Substitutions in a minibinder against a thiol peroxidase

The starting design, an 83-residue minibinder, sat with two helices and part of a strand against the thiol peroxidase of Chlorobaculum tepidum. No experiments were involved: all structures and binding outcomes here were predicted by computation.

Target sequence: MIMATITLKGNSIHTAGELPAVGSQLPAFTLVKSDLSEVSPADFAGKKLVLNIFPSLDTAVCAASVRRFNKEAGERGDAVVLCISADLPFAQGRFCTTEGLDNVVPLSVYRSPEFGLDYGLTITDGPLKGLLSRAVIVTDASGKVLYAEQVPEIVQEPDYDKALAALA

Starting binder: GKKRTYTLLGFTMDSKRELRELLELAERNARLLQRIIRVFQELADESDDEDAAEMYEQGRKDKRWLRKMWRAIRRARRELRRS

Backbone model:
């Protein structure tokens, strides 16, 4: 089993594997929206996707990343921003209301533990065990991966410029 | 016949069974939030930079939400005990 090493404030922790490769088709998913309904990639057919993945909406770096992608990608007519974490629907609904964010779709993996394994994202040790690591994946309208970034330090922001350039 | 409705954390539902199921999910969410608060407070305590200040600020927001969640959870528990 391939695992990746990342850090939490400088301390080594590990993930379940590697992200989907650039050029590959995005693995299937069924995830839960804040209203408890489920979505899959087919629900976003014809749109580029930004998967903004993180341990929890209740962390400071998450809020910054969601605001940045809401503004820079979510206002595009040809892209959808999916904010994916192990948070449960209550946190998702509260976050969108509090932040005034209308252009992102918060999604929970709580019914689909296979997501973190399929994407190599599940943290396997340390105090955040079981949550998703911080990553950004960008796809074209067909679901082909254009950009994949495993953020090496949980408390660092992703590289927004590279992620957003992939939407061009 | 008339249908009674129940409310928990912005959700509305028609039965005590649904309320019980959603309450279990709300309790899991509250425990996750407690865990996040603890982890990031400990990280902030080990830091002496601007990252620490942001982590403490987020922790205060999270604690306010946690209190609101527990109040709603307690109200729902009382409703489930009502005959």
């Amino acid at each position: 089993m391939i695992m990746a090493t990342i850090t939490l404030k400088g301390n080594s922790i590990h993930t379940a594997g590697e992200l989907p490769a650039v050029g590959s088709q995005l693995p299937a998913f069924t995830l839960v929206k804040s209203d408890l309904s489920e979505v899959s990639p087919a629900d976003f057919a014809g749109k580029k996707l930004v998967l903004n993945i993180f341990p929890s909406l209740d962390t400071a770096v998450c809020a910054a990343s969601v605001r940045r992608f809401n503004k820079e990608a979510g206002e595009r007519g040809d892209a959808v921003v999916l904010c994916i974490s192990a948070d449960l629907p209550f946190a998702q609904g509260r976050f969108c209301t509090t932040e005034g964010l209308d252009n992102v779709v918060p999604l929970s993996v709580y019914r689909s533990p296979e997501f973190g394994l399929d994407y190599g994202l599940t943290i396997t040790d340390g105090p955040l065990k079981g949550l998703l690591s911080r990553a950004v994946i960008v796809t074209d309208a067909s679901g082909k991966v254009l950009y994949a970034e495993q953020v090496p330090e949980i408390v660092q922001e992703p590289d927004y410029d590279k992620a957003l350039a992939a939407l061009a | 016949g008339k249908k009674r409705t129940y409310t928990l954390l912005g959700f509305t539902m028609d039965s005590k069974r649904e309320l019980r199921e959603l309450l279990e999910l709300a309790e899991r969410n509250a425990r996750l939030l407690q865990r996040i608060i603890r982890v990031f407070q400990e990280l902030a305590d080990e830091s002496d930079d601007e990252d620490a200040a942001e982590m403490y600020e987020q922790g205060r927001k999270d604690k306010r939400w946690l209190r609101k969640m527990w109040r709603a959870i307690r109200r729902a528990r009382r409703e489930l005990r009502r005959s």

The binder's first helix ran from target Phe90 and Leu88 to the loop holding target Pro127 and Leu128. Its second helix passed target Lys9, Asp58 and Arg94. Below, residues belong to the binder unless labelled as the target's. Each step was made from, and compared with, the reference, meaning the best design so far.

Step 1 combined p.Phe11Tyr, p.Arg28Met and p.Asn29Arg. Phe11 had touched target Asp35, Leu36 and Phe90, Arg28 had grazed target Leu88, and Asn29 had hydrogen-bonded to that leucine's backbone. The variant was predicted to bind far more weakly. Arg29 paired with target Asp58 but lost the backbone bond and approached the positive target Arg94, possibly a poor trade.

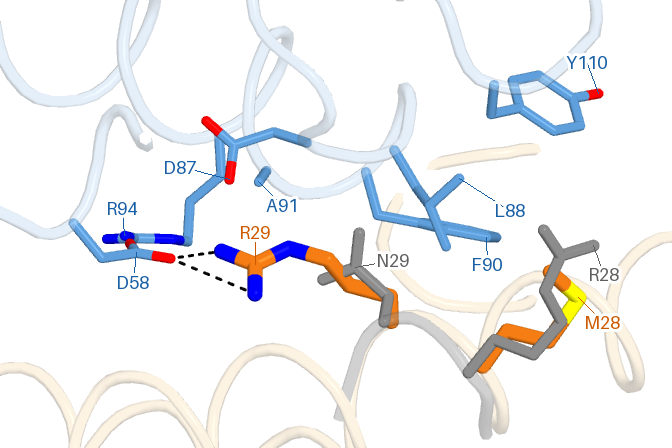
The p.Asn29Arg and p.Arg28Met sites near target Asp58, Leu88 and Arg94, with old side chains gray, new ones orange and target residues blue. In every panel, a dashed line is a polar contact in that particular model; a bond that most other predictions lack is treated as absent in the text.

Step 2 made p.Arg35Asp and p.Asp62Ser. Arg35 had hydrogen-bonded to the backbone of target Pro127 and Lys129, while Asp62 lay beside the like-charged target Asp58. Predicted binding was weaker. Ser62 hydrogen-bonded to target Asp58, but Asp35 made no lasting contact, perhaps because a short acid suits that loop poorly.

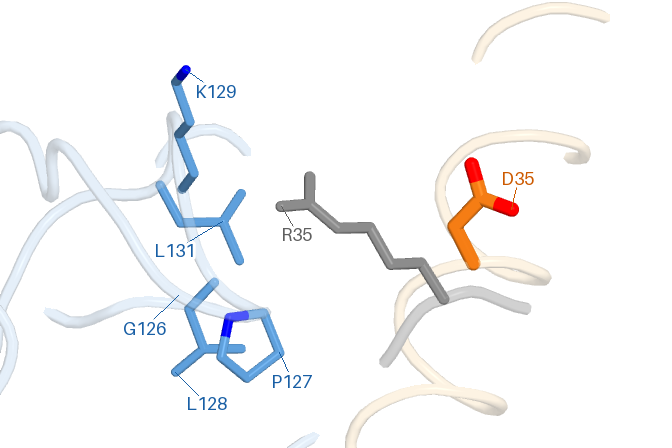
The p.Arg35Asp site with target Pro127, Leu128 and Lys129.

In step 3, p.Phe11Tyr, p.Arg35Leu and p.Gln58Asn changed residues touching target Phe90, Leu128 and Thr59, respectively. This design was predicted to bind much more weakly. It could not be placed reliably on the target, so contacts offered no explanation.

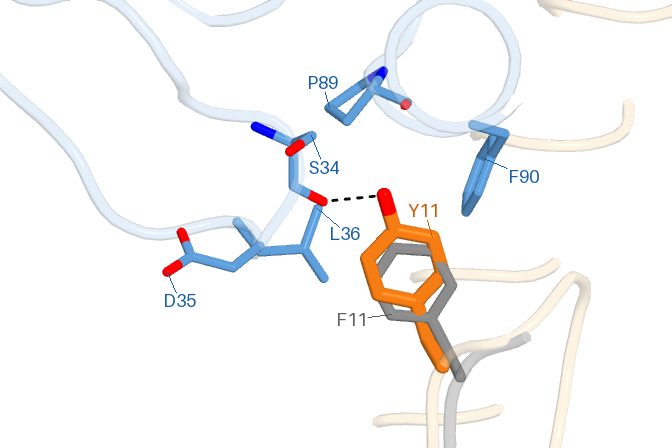
The p.Phe11Tyr site with target Leu36 and Phe90.

Step 4 tried p.Asn29Ile, p.Phe40Asn and p.Asp62Lys, where the old residues met target Leu88, Thr59 and Asp58. Far weaker binding was predicted, with an uncertain arrangement. Isoleucine has no side-chain hydrogen-bonding group, which may have contributed.

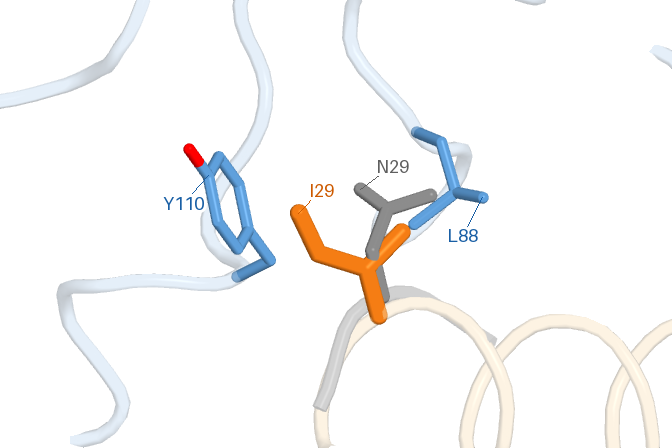
The p.Asn29Ile site with target Leu88 and Tyr110, the old binder overlaid on the new pose.

Step 5 altered the second helix with p.Gln58Tyr, p.Asp62Arg and p.Met69Phe. Gln58 had rested on target Asp58, Thr59 and Ala60, and Asp62 on target Asp58, while Met69 had no regular partner. The result was predicted to bind far more weakly. Arg62 formed a salt bridge with target Asp58, and Phe69 reached target Phe90 and Arg94, apparent gains that left the decline unexplained.

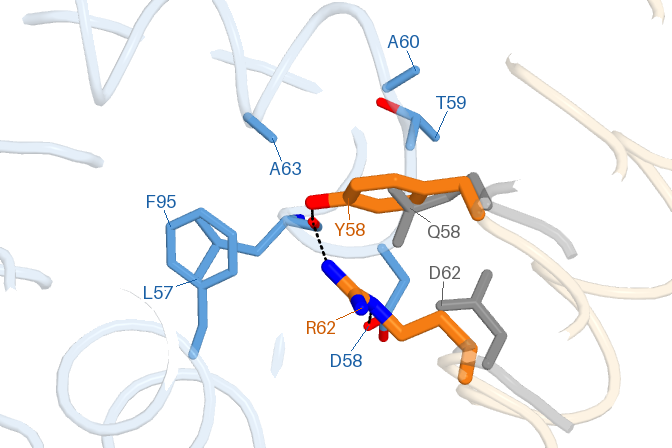
The p.Gln58Tyr and p.Asp62Arg sites with target Leu57, Asp58 and Thr59.

Step 6 brought p.Leu25Tyr, p.Ala26Trp and p.Asp49Glu. Leu25 had nestled against target Leu88, Phe90 and Tyr110, Ala26 had touched target Phe90, and Asp49 had paired with target Lys9. Modelled binding was much weaker, and no dependable complex emerged. Two bulky rings may have crowded target Phe90.

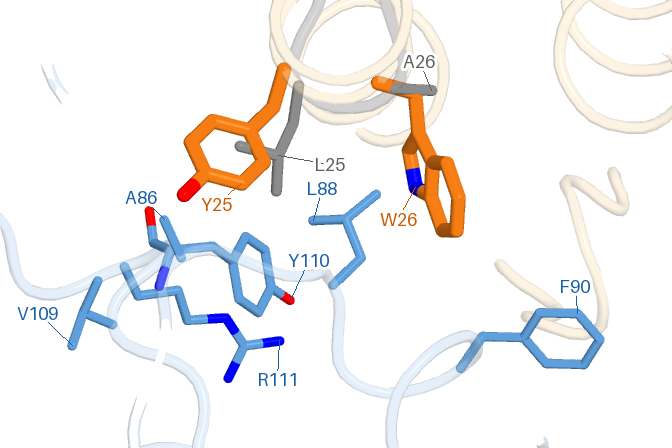
The p.Leu25Tyr and p.Ala26Trp sites with target Leu88, Phe90 and Tyr110.

Step 7 paired p.Asn29Arg, at the bond to target Leu88, with p.Asp62Asn, beside target Asp58. The variant was predicted to bind more weakly. Asn62 hydrogen-bonded to the backbone of target Asp58, but Arg29 again gave up its backbone bond and neared target Arg94, which seemed the likelier liability.

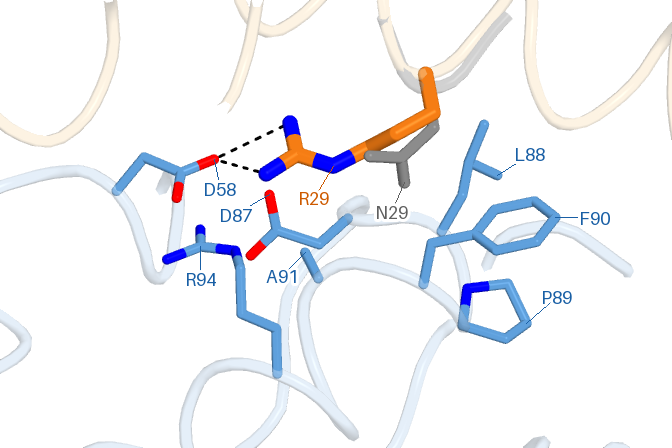
The p.Asn29Arg site with target Asp58, Leu88 and Arg94.

In step 8, p.Leu32Lys and p.Trp65Tyr replaced residues lying against target Leu131 and Arg94. The prediction was for far weaker binding, without a trustworthy placement. Putting a charge against a hydrophobic leucine was one plausible cost.

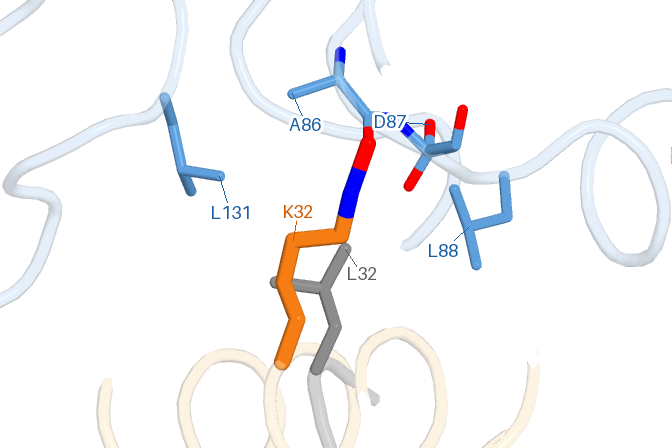
The p.Leu32Lys site with target Asp87, Leu88 and Leu131.

Step 9 introduced p.Arg35Trp, p.Phe40Tyr and p.Trp65Tyr at contacts with target Leu128, Thr59 and Arg94. This design, too, was predicted to bind far more weakly. Its geometry was too uncertain to suggest a cause, though it shared Tyr65 with the previous variant.

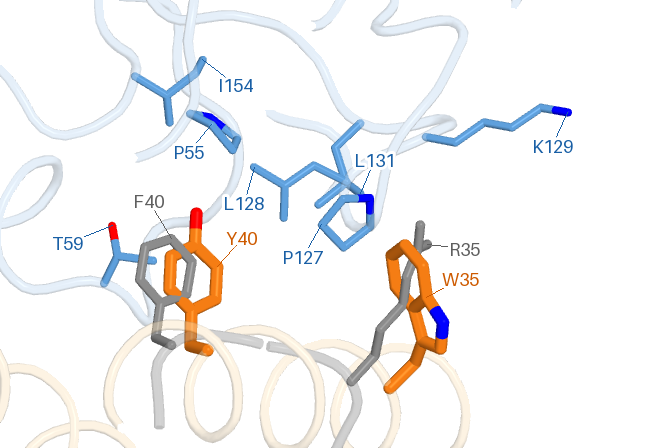
The p.Arg35Trp and p.Phe40Tyr sites with target Thr59, Pro127 and Leu128.

Step 10 combined p.Leu22Phe, p.Ala26Glu and p.Asp62Asn. Leu22 and Ala26 had touched target Phe90, and Asp62 had faced target Asp58. Predicted to bind more tightly, this design became the reference, carrying all three substitutions forward. Phe22 and Glu26 still met target Phe90, while Asn62 bonded to the backbone of target Asp58. Relief of repulsion between the acids probably helped, although no substitution was tested alone.

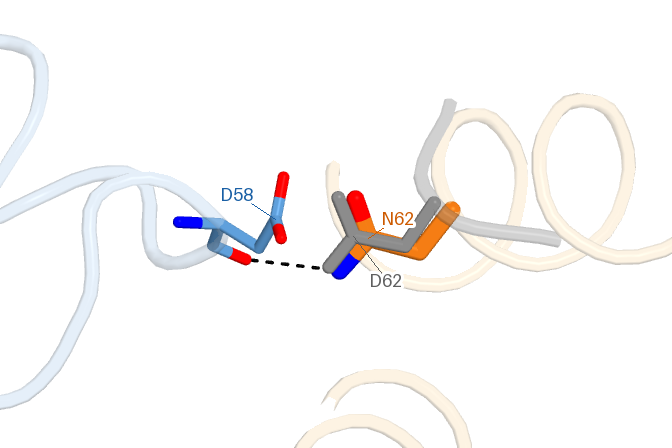
The p.Asp62Asn site with target Asp58.

Step 11 made p.Glu21Phe and p.Arg35Leu. Glu21 had only brushed target Leu36 and Arg111, whereas Arg35 held the backbone of target Pro127 and Lys129. Predicted binding was essentially unchanged, and the reference stayed. Both new residues made only glancing contact, suggesting that the Arg35 hydrogen bonds were dispensable.

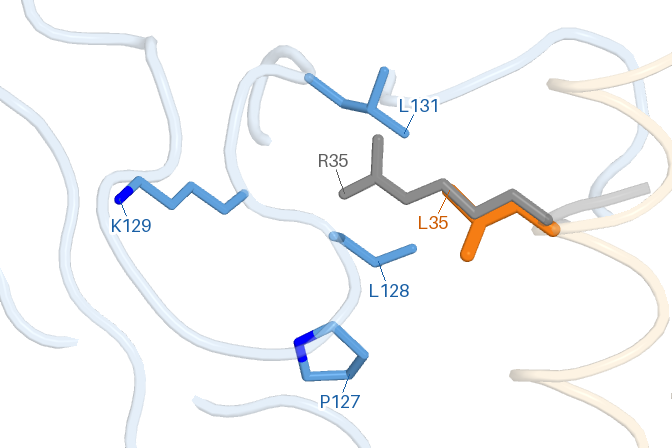
The p.Arg35Leu site with target Pro127, Leu128 and Lys129.

Step 12 joined p.Asn29Arg to p.Arg35Leu, replacing the backbone partners of target Leu88 and of target Pro127 and Lys129. Binding was computed to be far weaker, and the binder's position was unresolved. Since Leu35 had just been tolerated, suspicion fell on Arg29.

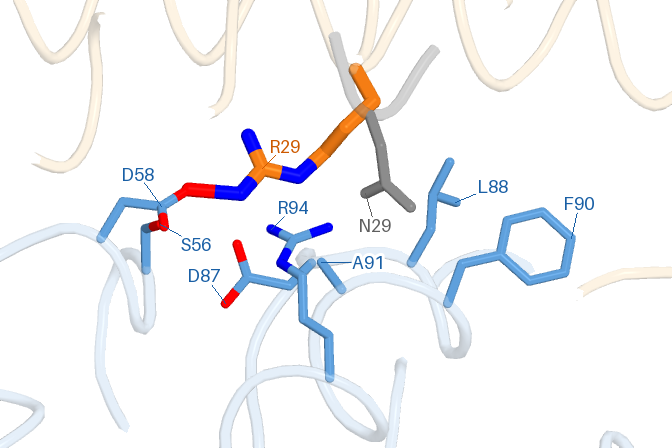
The p.Asn29Arg site with target Asp58, Leu88, Phe90 and Arg94.

Step 13 tried p.Asn29Gln and p.Asp51Leu. Asn29 had bonded to target Leu88, and Asp51 had formed a salt bridge with target Lys9. The variant was predicted to bind more tightly, and both substitutions entered the reference. Gln29 kept the backbone bond, added a hydrogen bond to target Asp87 and touched target Ala91. Leu51 lay against target Lys9 and Val155, while Glu26 now paired with target Arg94. Glutamine's longer reach and leucine's nonpolar surface could both have contributed.

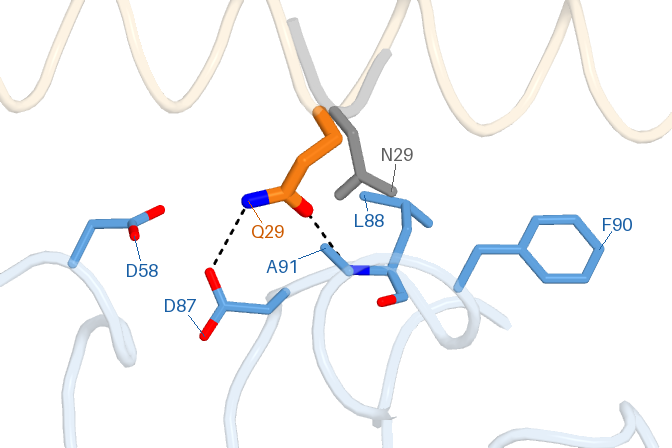
The p.Asn29Gln site with target Asp87, Leu88 and Ala91.

Step 14 brought p.Arg28Trp, p.Phe40Ile and p.Ser47Asp. Arg28 had touched target Leu88, Phe40 had covered target Thr59, and Ser47 had hydrogen-bonded to target Lys9. Weaker binding was predicted. Trp28 reached target Tyr110 and Asp47 paired with target Lys9, but Ile40 scarcely met the target and Leu51 left that lysine, losses that may have outweighed the gains.

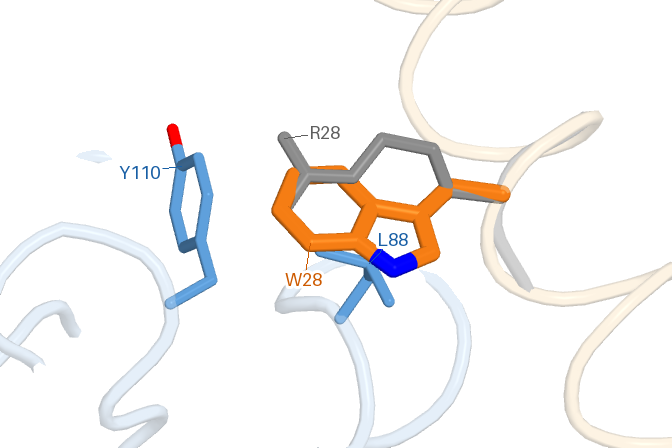
The p.Arg28Trp site with target Leu88 and Tyr110.

In step 15, p.Phe22Leu and p.Phe40Trp replaced the rings touching target Phe90 and Thr59. The design was predicted to bind slightly more weakly. Leu22 kept its contact and Trp40 added target Leu128 and Val155, but Gln58 lost target Asp58 and Thr59. Either the smaller residue at 22 or the larger ring at 40 could have been responsible.

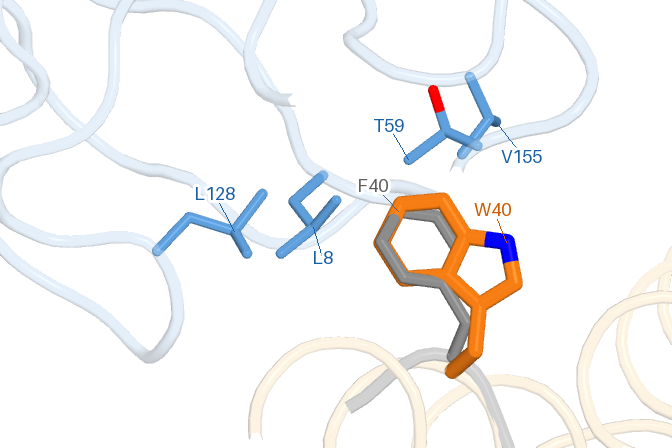
The p.Phe40Trp site with target Thr59, Leu128 and Val155.

Step 16 combined p.Gln29Thr, p.Leu33Asn and p.Leu43Tyr. Gln29 had bonded to target Asp87 and Leu88, Leu33 had touched target Asp58, and Leu43 had met target Leu8 and Lys9. Predicted binding became much weaker, with no well-defined complex. Threonine may have been too short to replace glutamine, though the other changes remained suspects.

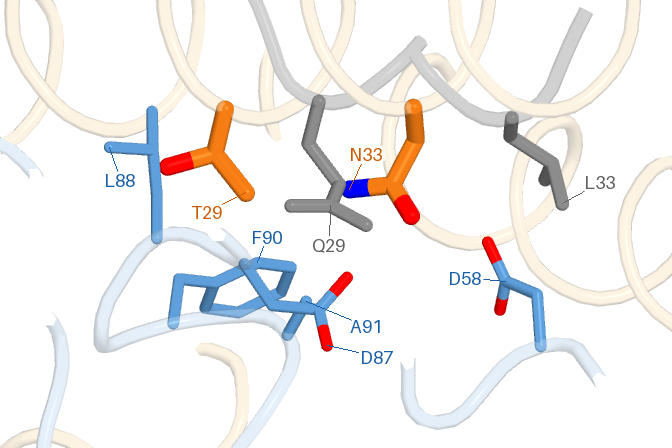
The p.Gln29Thr and p.Leu33Asn sites with target Asp58, Asp87 and Leu88.

Step 17 made p.Glu27Arg, p.Gln29Glu and p.Arg35Leu. Glu27 had lacked a consistent partner, Gln29 had held target Asp87 and Leu88, and Arg35 had held target Pro127 and Lys129. The variant was predicted to bind about as tightly and was not adopted. Glu29 sat near the acidic target Asp58 and Asp87 but kept the backbone bond to target Leu88, which perhaps mattered more. Leu35 was again tolerated.

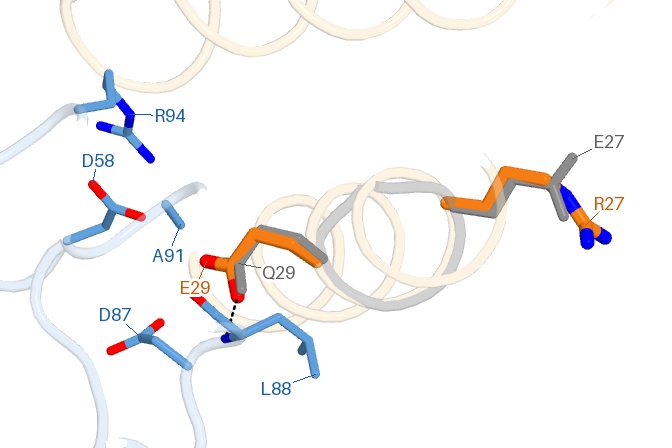
The p.Gln29Glu and p.Glu27Arg sites with target Asp58, Asp87 and Leu88.

In step 18, p.Leu43Ser replaced a residue touching target Leu8 and Lys9, and p.Trp65Asn one touching target Arg94. Modelled binding hardly changed, leaving the reference in place. Neither new residue held a contact, but Phe40 reached target Leu8 and Ile154, possibly compensating.

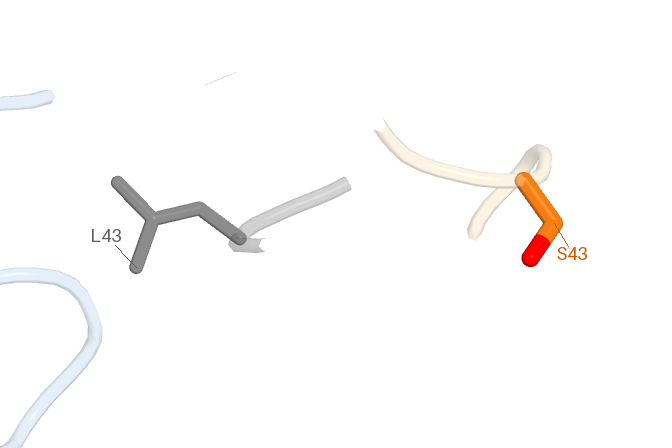
The p.Leu43Ser site, the old binder overlaid on the new pose, with no target residue near enough to draw.

Step 19 introduced p.Arg28Met, p.Trp65Lys and p.Trp70Lys. Arg28 had leaned on target Leu88 and Trp65 on target Arg94, while Trp70 had no stable contact. This design was predicted to bind more tightly and became the reference. Met28 stayed against target Leu88, Lys65 formed a salt bridge with target Asp58, and Lys70 remained free. The charge pair and a nonpolar partner for the leucine were plausible contributors, but their effects were not separated, and Met28 had also appeared in the unsuccessful first step.

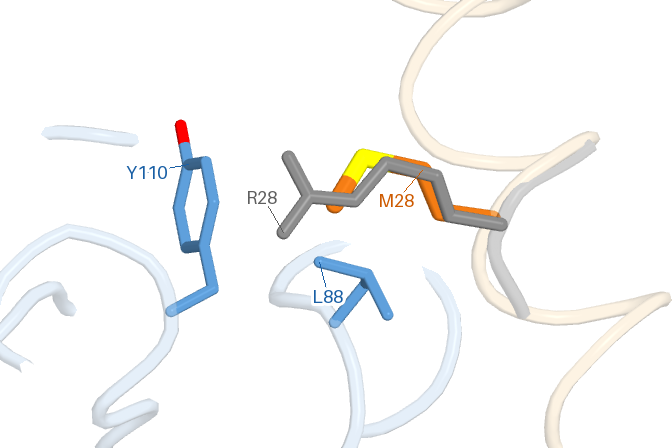
The p.Arg28Met site with target Leu88 and Tyr110.

That design was the best overall and was predicted to bind far more tightly than the start, in a confidently modelled complex. It carried p.Leu22Phe, p.Ala26Glu, p.Arg28Met, p.Asn29Gln, p.Asp51Leu, p.Asp62Asn, p.Trp65Lys and p.Trp70Lys.

Final binder: GKKRTYTLLGFTMDSKRELREFLELEEMQARLLQRIIRVFQELADESDDELAAEMYEQGRKNKRKLRKMKRAIRRARRELRRS

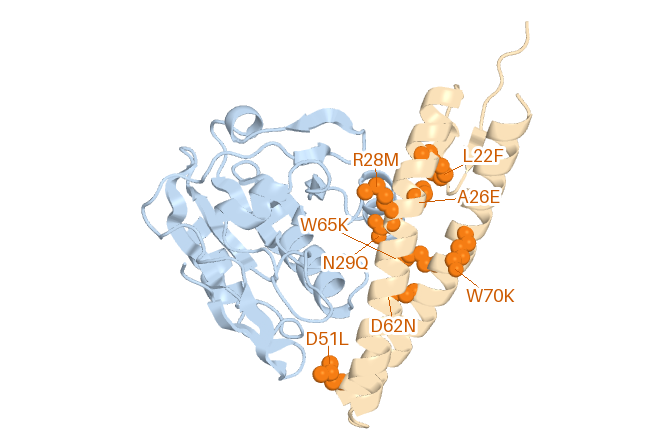
The whole final complex, with the target pale blue, the binder pale orange and side chains differing from the start as orange spheres.

The predictions favored a binder that covered target Leu88 and Phe90 with hydrophobic side chains (Phe11, Phe22, Leu25 and Met28) and continued that face through Leu32, Ile36, Val39 and Phe40, with Leu51 by target Lys9 and Val155. At position 29 they favored a side chain able to hydrogen-bond to the backbone of target Leu88, with glutamine also reaching target Asp87. Around target Asp58, the preferred combination was neutral Asn62 and positive Lys65, while Glu26 complemented target Arg94. Positions 35 and 43 tolerated leucine and serine, respectively.

The clearest thing to avoid was arginine at 29. Designs with isoleucine or threonine there, bulky rings at 25 and 26, lysine at 32, tyrosine at 11 or 65, or any tested replacement of Phe40 were also predicted to bind more weakly, although each of those substitutions came with others.